Researcher: The target is an antitoxin Xre/MbcA/ParS-like toxin-binding domain-containing protein from Limimaricola.

Target sequence: MNMEHGLLLDHCTEPDGSINARIMARALGIDISELRQAAPDQARLRETYSIISIVRPWARSASDTWSWYHGKRLARFGGLTPVAMVQAGRVEELKDFLQAGEALVTSWPPAPDMLAMPCDVRPAANS

Starting nanobody, numbered sequentially along the chain: QVQLVESGGGLVQPGGSLRLSCAASGRVFDLLPLNWVRQPPGKGLEWVSGIEGLFDKPTYADSVEGRFTIIRDNDKKMVYLQMTSLKTEDTAVYYCARTRGPTGTLDYEGQGTQVTVSS

Predicted starting complex, target first:
Amino acid sequence: MNMEHGLLLDHCTEPDGSINARIMARALGIDISELRQAAPDQARLRETYSIISIVRPWARSASDTWSWYHGKRLARFGGLTPVAMVQAGRVEELKDFLQAGEALVTSWPPAPDMLAMPCDVRPAANS
Amino acid sequence: QVQLVESGGGLVQPGGSLRLSCAASGRVFDLLPLNWVRQPPGKGLEWVSGIEGLFDKPTYADSVEGRFTIIRDNDKKMVYLQMTSLKTEDTAVYYCARTRGPTGTLDYEGQGTQVTVSS
């Protein structure tokens, strides 16, 4: 995974564990006022950061990650967005869901070579 | 266990359109990368299109880009392949496949759906 986007998010935590909202907003490519509306205090910032940090390495851009967090309806959760899940106190459910799929997501798309070459395609076991 | 079931194939004239469907199951469907692969008559399997789970970003083989559109509907646990401007070389059995592991191996489980493009 390329280091650029991970490095920016890694820099938003302070030694005392608090989240620097200015650095986080910059890492996500959003205005700090937009971040503060979604996460107005340190508790919400830490929860938002924990979700964003799981997903950011899978995304091609910071704007994709924020768009997902703020706007992607999750069918598994009745159409709630990630931000709505966090605001409803369901952060751990959302984390569990994301972590259950982490290996599947991080393998896709692996690189342009996969798109250009024949894949190892096989029948599933137990068919 | 997990099932991937294809449908929507048929006989169509060159220049025509067809939509294939893939019904999938599983608790992490929203995260599951899914793909269409095809097997032309007398040839091996070739990758056609894929869609990542998290951001729904589509990808396409050069031979179909601009003509085919992959669509994910997480509410219905469906992935579709909308095919337009069909050519005789698109004739194949089409399979829905999941991406497995960091190597990108594609697993398919269904019998596939036949697409025949002929005058």
């Amino acid at each position: 995974m390329n280091m650029e986007h991970g490095l920016l998010l890694d820099h938003c935590t302070e030694p005392d564990g608090s989240i620097n909202a200015r650095i986080m907003a910059r890492a996500l490519g959003i205005d700090i006022s937009e971040l503060r509306q979604a996460a107005p205090d340190q508790a919400r910032l830490r929860e938002t950061y924990s979700i964003i940090s799981i997903v950011r390495p899978w995304a091609r851009s910071a704007s994709d990650t924020w768009s997902w967090y703020h706007g992607k309806r999750l069918a598994r959760f009745g159409g709630l967005t990630p931000v709505a899940m966090v605001q409803a106190g369901r952060v751990e459910e959302l984390k569990d869901f994301l972590q259950a799929g982490e290996a599947l997501v991080t393998s896709w798309p692996p690189a342009p070579d996969m798109l250009a070459m024949p894949c190892d395609v096989r029948p599933a076991a137990n068919s | 266990q997990v099932q991937l079931v294809e449908s929507g194939g048929g006989l169509v004239q060159p220049g025509g359109s067809l939509r294939l469907s893939c019904a999938a199951s599983g608790r992490v469907f929203d995260l599951l990368p899914l793909n269409w692969v095809r097997q032309p008559p007398g040839k091996g399997l070739e990758w056609v299109s894929g869609i990542e789970g998290l951001f729904d970003k589509p990808t396409y083989a050069d031979s179909v880009e601009g003509r085919f559109t992959i669509i994910r509907d997480n509410d219905k646990k469906m992935v579709y392949l909308q095919m337009t401007s069909l050519k005789t070389e698109d004739t194949a059995v089409y399979y829905c496949a999941r991406t497995r592991g960091p190597t990108g191996t594609l697993d398919y489980e269904g019998q596939g759906t036949q697409v025949t493009v002929s005058s």

Modeller: Every structure and binding effect described here is computed, not measured.

Researcher: True or false: L31Q with L32K would cost the binder some binding.

Modeller: True, predicted binding falls, so the start remains the working design. Both changes replace leucine with a polar side chain, but neither design docks reliably enough for contacts to explain the loss.

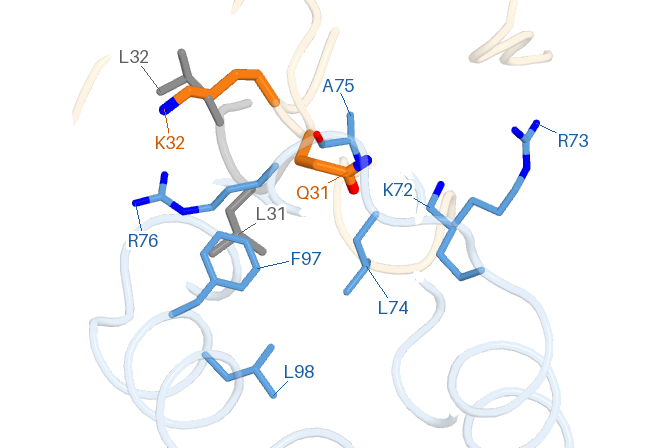
L31Q and L32K near target L74 and F97, with old side chains gray, new ones orange and target residues blue. Throughout, dashed lines are the polar contacts of just the one model drawn; the text follows the consensus of the predictions, so the two can differ.

Researcher: Would K57Y bind less well than the working design?

Modeller: No, it is predicted to bind far better, and is kept. The binder now has a defined pose, with Y57 against target A59, R60 and D64, hydrogen bonding to D64 and the R60 backbone. Tyrosine probably suits this patch by combining a packing ring with a hydroxyl.

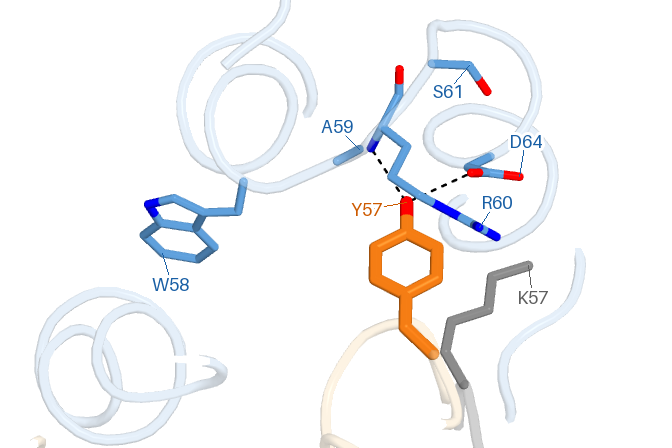
K57Y beside target A59, R60 and D64.

Researcher: Were the binder to carry L106M, how would it fare?

Modeller: Predictions put it on par, so leucine stays. Methionine loses contact with target C119 but still packs against V121. The hydrogen bonds to target D120 and R122 join backbone to backbone, which may explain why they survive the swap.

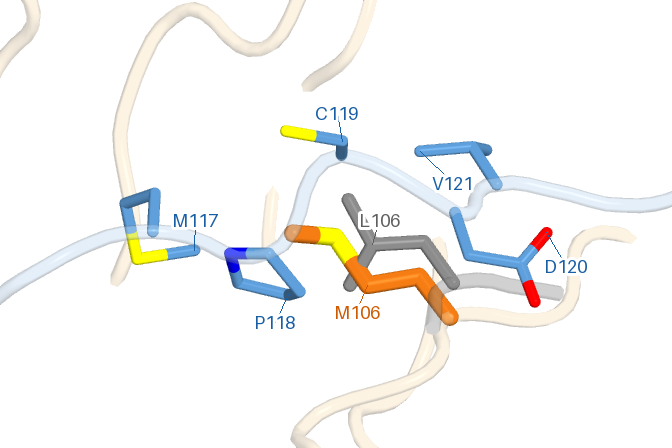
L106M beside target C119, D120 and V121.

Researcher: What would you expect D30I with L106K to do to binding?

Modeller: I expect it to weaken greatly. No reliable pose remains. Isoleucine cannot reproduce the hydrogen bonds from binder D30 to the backbone of target A75 and R76, and lysine brings charge where leucine met target C119 and V121. Either could be responsible.

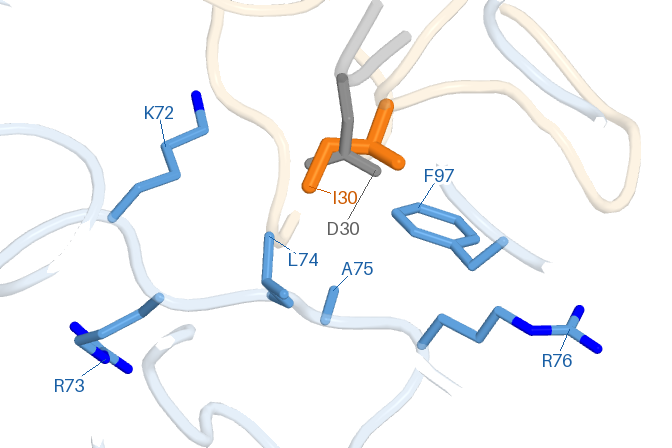
D30I near target A75, R76 and F97.

Researcher: True or false: Y57N with L106V would cost binding.

Modeller: True, the predicted loss is large. The binder's placement becomes uncertain. Asparagine lacks the ring that lay against target A59, R60 and D64, and valine has less reach than leucine, but this step cannot separate their effects.

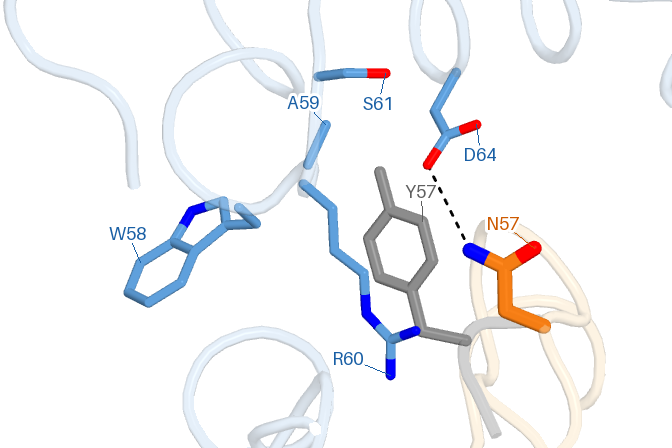
Y57N near target A59, R60 and D64.

Researcher: Would N35L with G50N bind less well?

Modeller: Yes, less well in the predictions. Binder N50 packs against target W108, which glycine only grazed, while position 35 loses its faint contact there. Binder V37 and T59 also part from target V121 and L115 respectively, perhaps outweighing the gains.

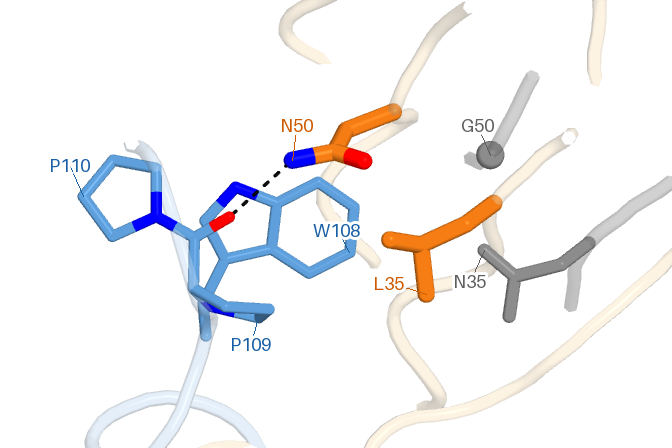
G50N and N35L near target W108, P109 and P110.

Researcher: How would a binder carrying D30W and R100Q fare?

Modeller: Far worse, as modelled. Tryptophan packs against target R76 and F97 but loses aspartate's hydrogen bonds. The pose shifts, and binder N74 and D75 leave target R73. Q100 removes a positive charge near target R122, but any relief appears insufficient.

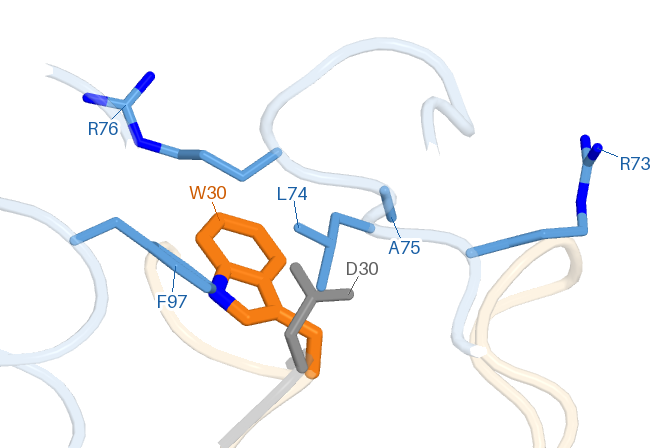
D30W beside target R73, R76 and F97.

Researcher: What do you expect from V28T with L32T?

Modeller: Stronger predicted binding, and both join the working design. Binder T28 rests against target L104, whereas valine had no consistent contact; position 32 only brushes L104 before and after. Threonine keeps valine's branched shape while adding a hydroxyl. The new packing may help, though neither change is isolated.

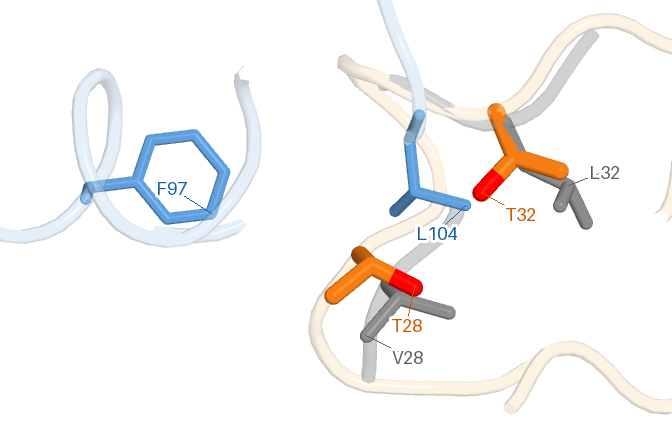
V28T and L32T near target F97 and L104.

Researcher: True or false: D30E with P58T would cost binding.

Modeller: False, predicted binding is about the same, and the working design stands. Glutamate preserves the hydrogen bonds to target A75 and R76, suggesting that a longer acid can serve, although packing against F97 goes. Binder T58 merely skims target R60 and W108.

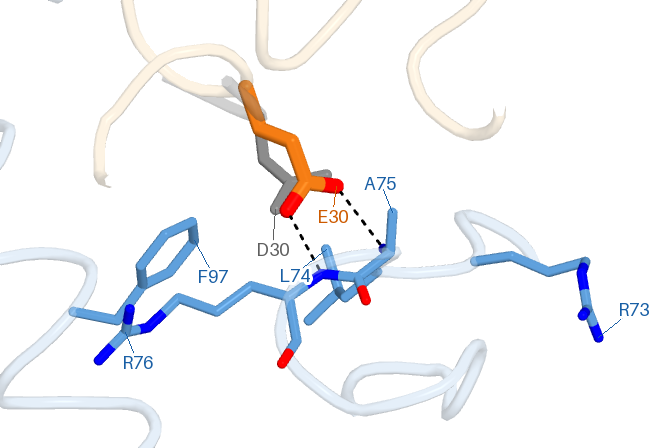
D30E beside target L74, A75 and R76.

Researcher: Would P58T with L106I bind less well?

Modeller: No, it is predicted to bind better, and both are kept. The pose shifts: binder position 106 leaves target residues 119 to 122, packs against P110 and L115, and pairs its backbone with M114 and A116. Binder L45 now meets target L115, and binder W47 meets target P110 and P112.

Isoleucine's branching favors an extended backbone, which may suit this pairing. T58 again makes only glancing contact, but replacing proline could also contribute.

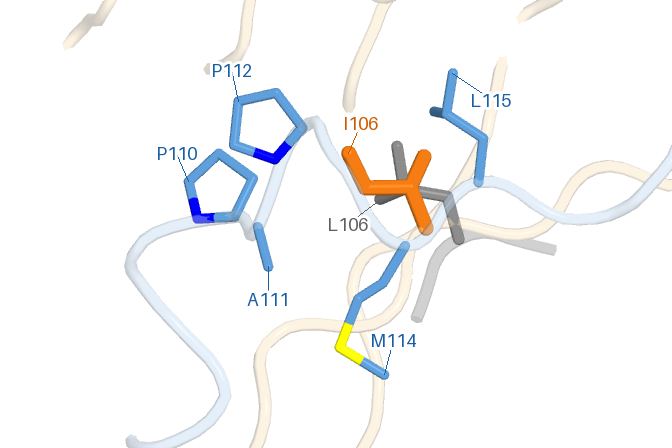
L106I near target P110, M114 and L115, with the old binder laid onto the new pose.

Researcher: Were the binder to carry G50A and Y108W, how would it fare?

Modeller: Worse, by prediction. Alanine gains packing against target W108 and P110. At the binder's own position 108, however, tyrosine lay along target A116, M117 and P118, while tryptophan meets only C119. The larger ring may fit poorly, though either change could be at fault.

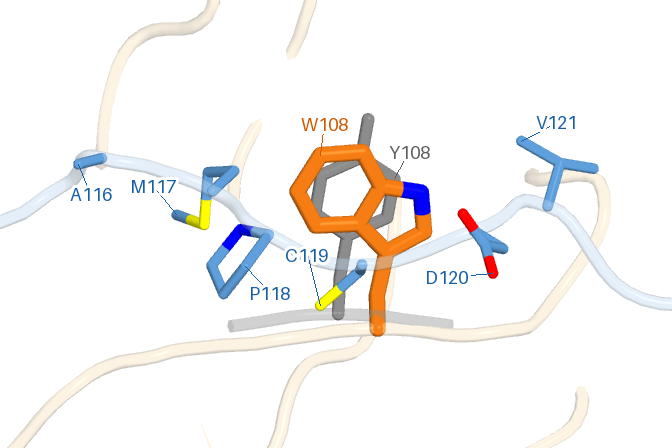
Binder Y108W beside target A116, M117, P118 and C119.

Researcher: What would D30Y do to binding, if anything?

Modeller: It is expected to weaken it. Tyrosine packs against target A75, R76 and F97, but the hydrogen bonds to that loop's backbone disappear. As a lone change, it suggests that aromatic bulk cannot replace the carboxylate's bonding.

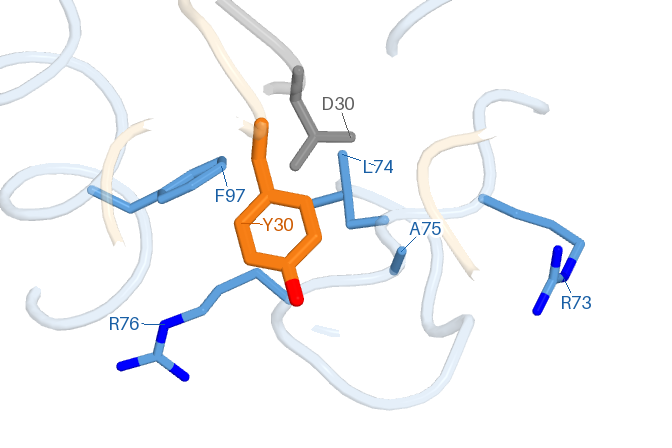
D30Y beside target A75, R76 and F97.

Researcher: True or false: F29R would cost binding.

Modeller: True, with a large predicted loss. Phenylalanine scarcely met target A75, and arginine gains a hydrogen bond to the backbone of target F97. Yet the pose moves, and binder T28, D30 and L31 all lose packing contacts. F29 may support its own loop from within, a role ill suited to a charged residue.

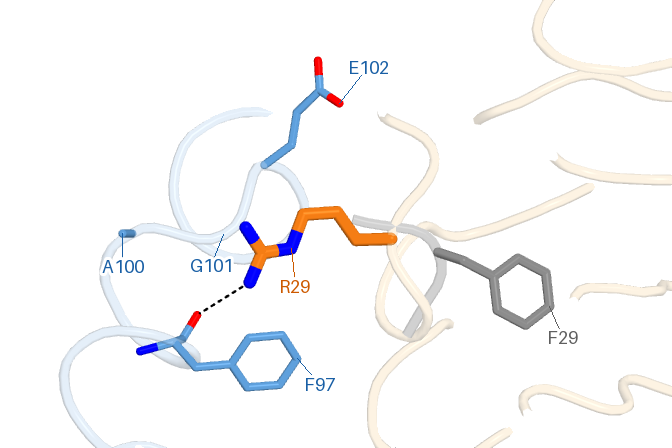
F29R near target F97 and G101, with the old binder laid onto the new pose.

Researcher: Would R27S with D107S bind less well?

Modeller: No, about as well in the predictions, and neither is adopted. Before and after, binder position 27 only grazes target R76 and F97, and position 107 target A116. These charges seem dispensable as a pair, even though binder Y108 loses some packing.

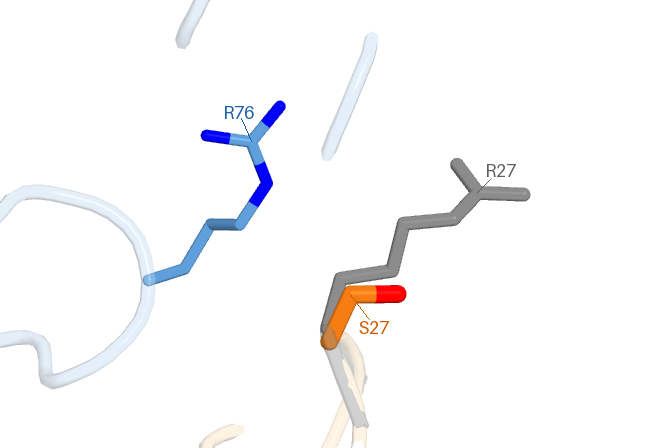
R27S near target R76.

Researcher: How would the binder fare with D30N and T105S?

Modeller: Far worse, as computed. Asparagine still touches target L74 but loses the bonds to A75 and R76, serine gives up a faint contact with target M114, and the pose shifts. A neutral amide probably accepts backbone hydrogen bonds less well than a carboxylate, but T105S may share the blame.

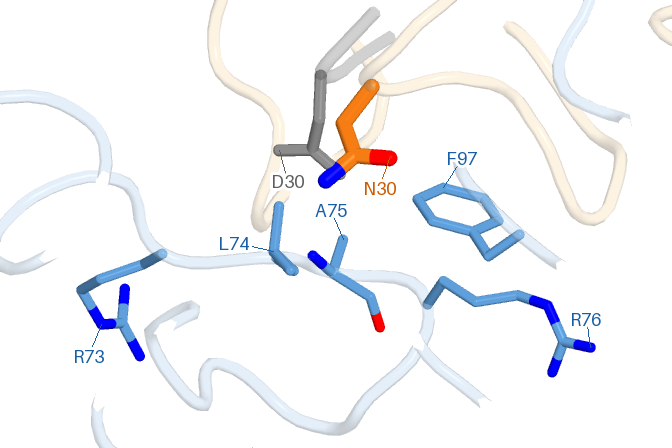
D30N beside target L74, A75 and R76.

Researcher: What effect would you expect from D56S?

Modeller: Weaker predicted binding, so aspartate stays. Its salt bridge with target K72 becomes a hydrogen bond from neutral serine. The pose also shifts, and binder L45 and W47 lose packing, suggesting that the charge pair helps hold the binder in position.

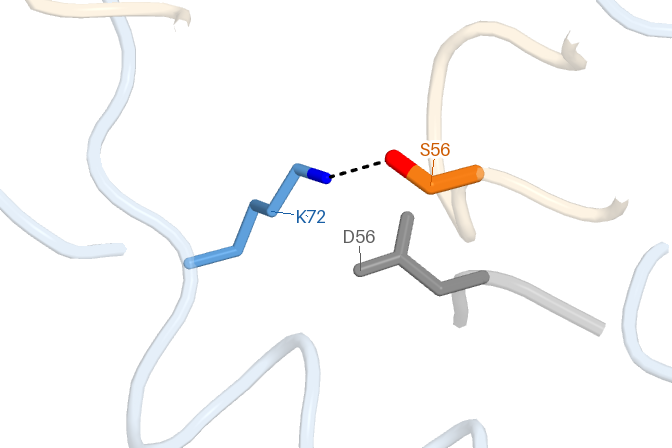
D56S beside target K72.

Researcher: Which design is best overall?

Modeller: The one carrying V28T, L32T, K57Y, P58T and L106I, predicted to bind far better than the start, with a confidently modelled interface.

Its sequence: QVQLVESGGGLVQPGGSLRLSCAASGRTFDLTPLNWVRQPPGKGLEWVSGIEGLFDYTTYADSVEGRFTIIRDNDKKMVYLQMTSLKTEDTAVYYCARTRGPTGTIDYEGQGTQVTVSS

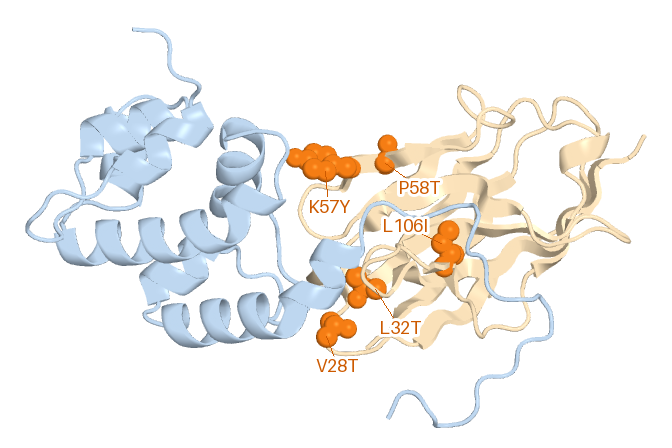
The final complex, with the target pale blue, the binder pale orange and side chains differing from the start as orange spheres.

Researcher: What does this target want from a binder?

Modeller: The predictions favor tyrosine at binder position 57, packing and hydrogen bonding around target R60 and D64. They favor an acid at 30 for the backbone of target A75 and R76, and aspartate at 56 opposite target K72. Position 106 suits a sizeable hydrophobic side chain, best as isoleucine alongside T58, and threonines at 28 and 32 are favored as a pair.

Unvaried residues also carry the modelled interface: binder L31, L54 and F55 cover hydrophobic target helices, while binder L45 and W47 meet the target's proline-rich loop.

The predictions argue against removing the acids at 30 and 56, putting arginine in place of F29, or enlarging binder G50 and Y108 together. A new local contact can come at the price of contacts elsewhere, so each change is best judged across the whole interface.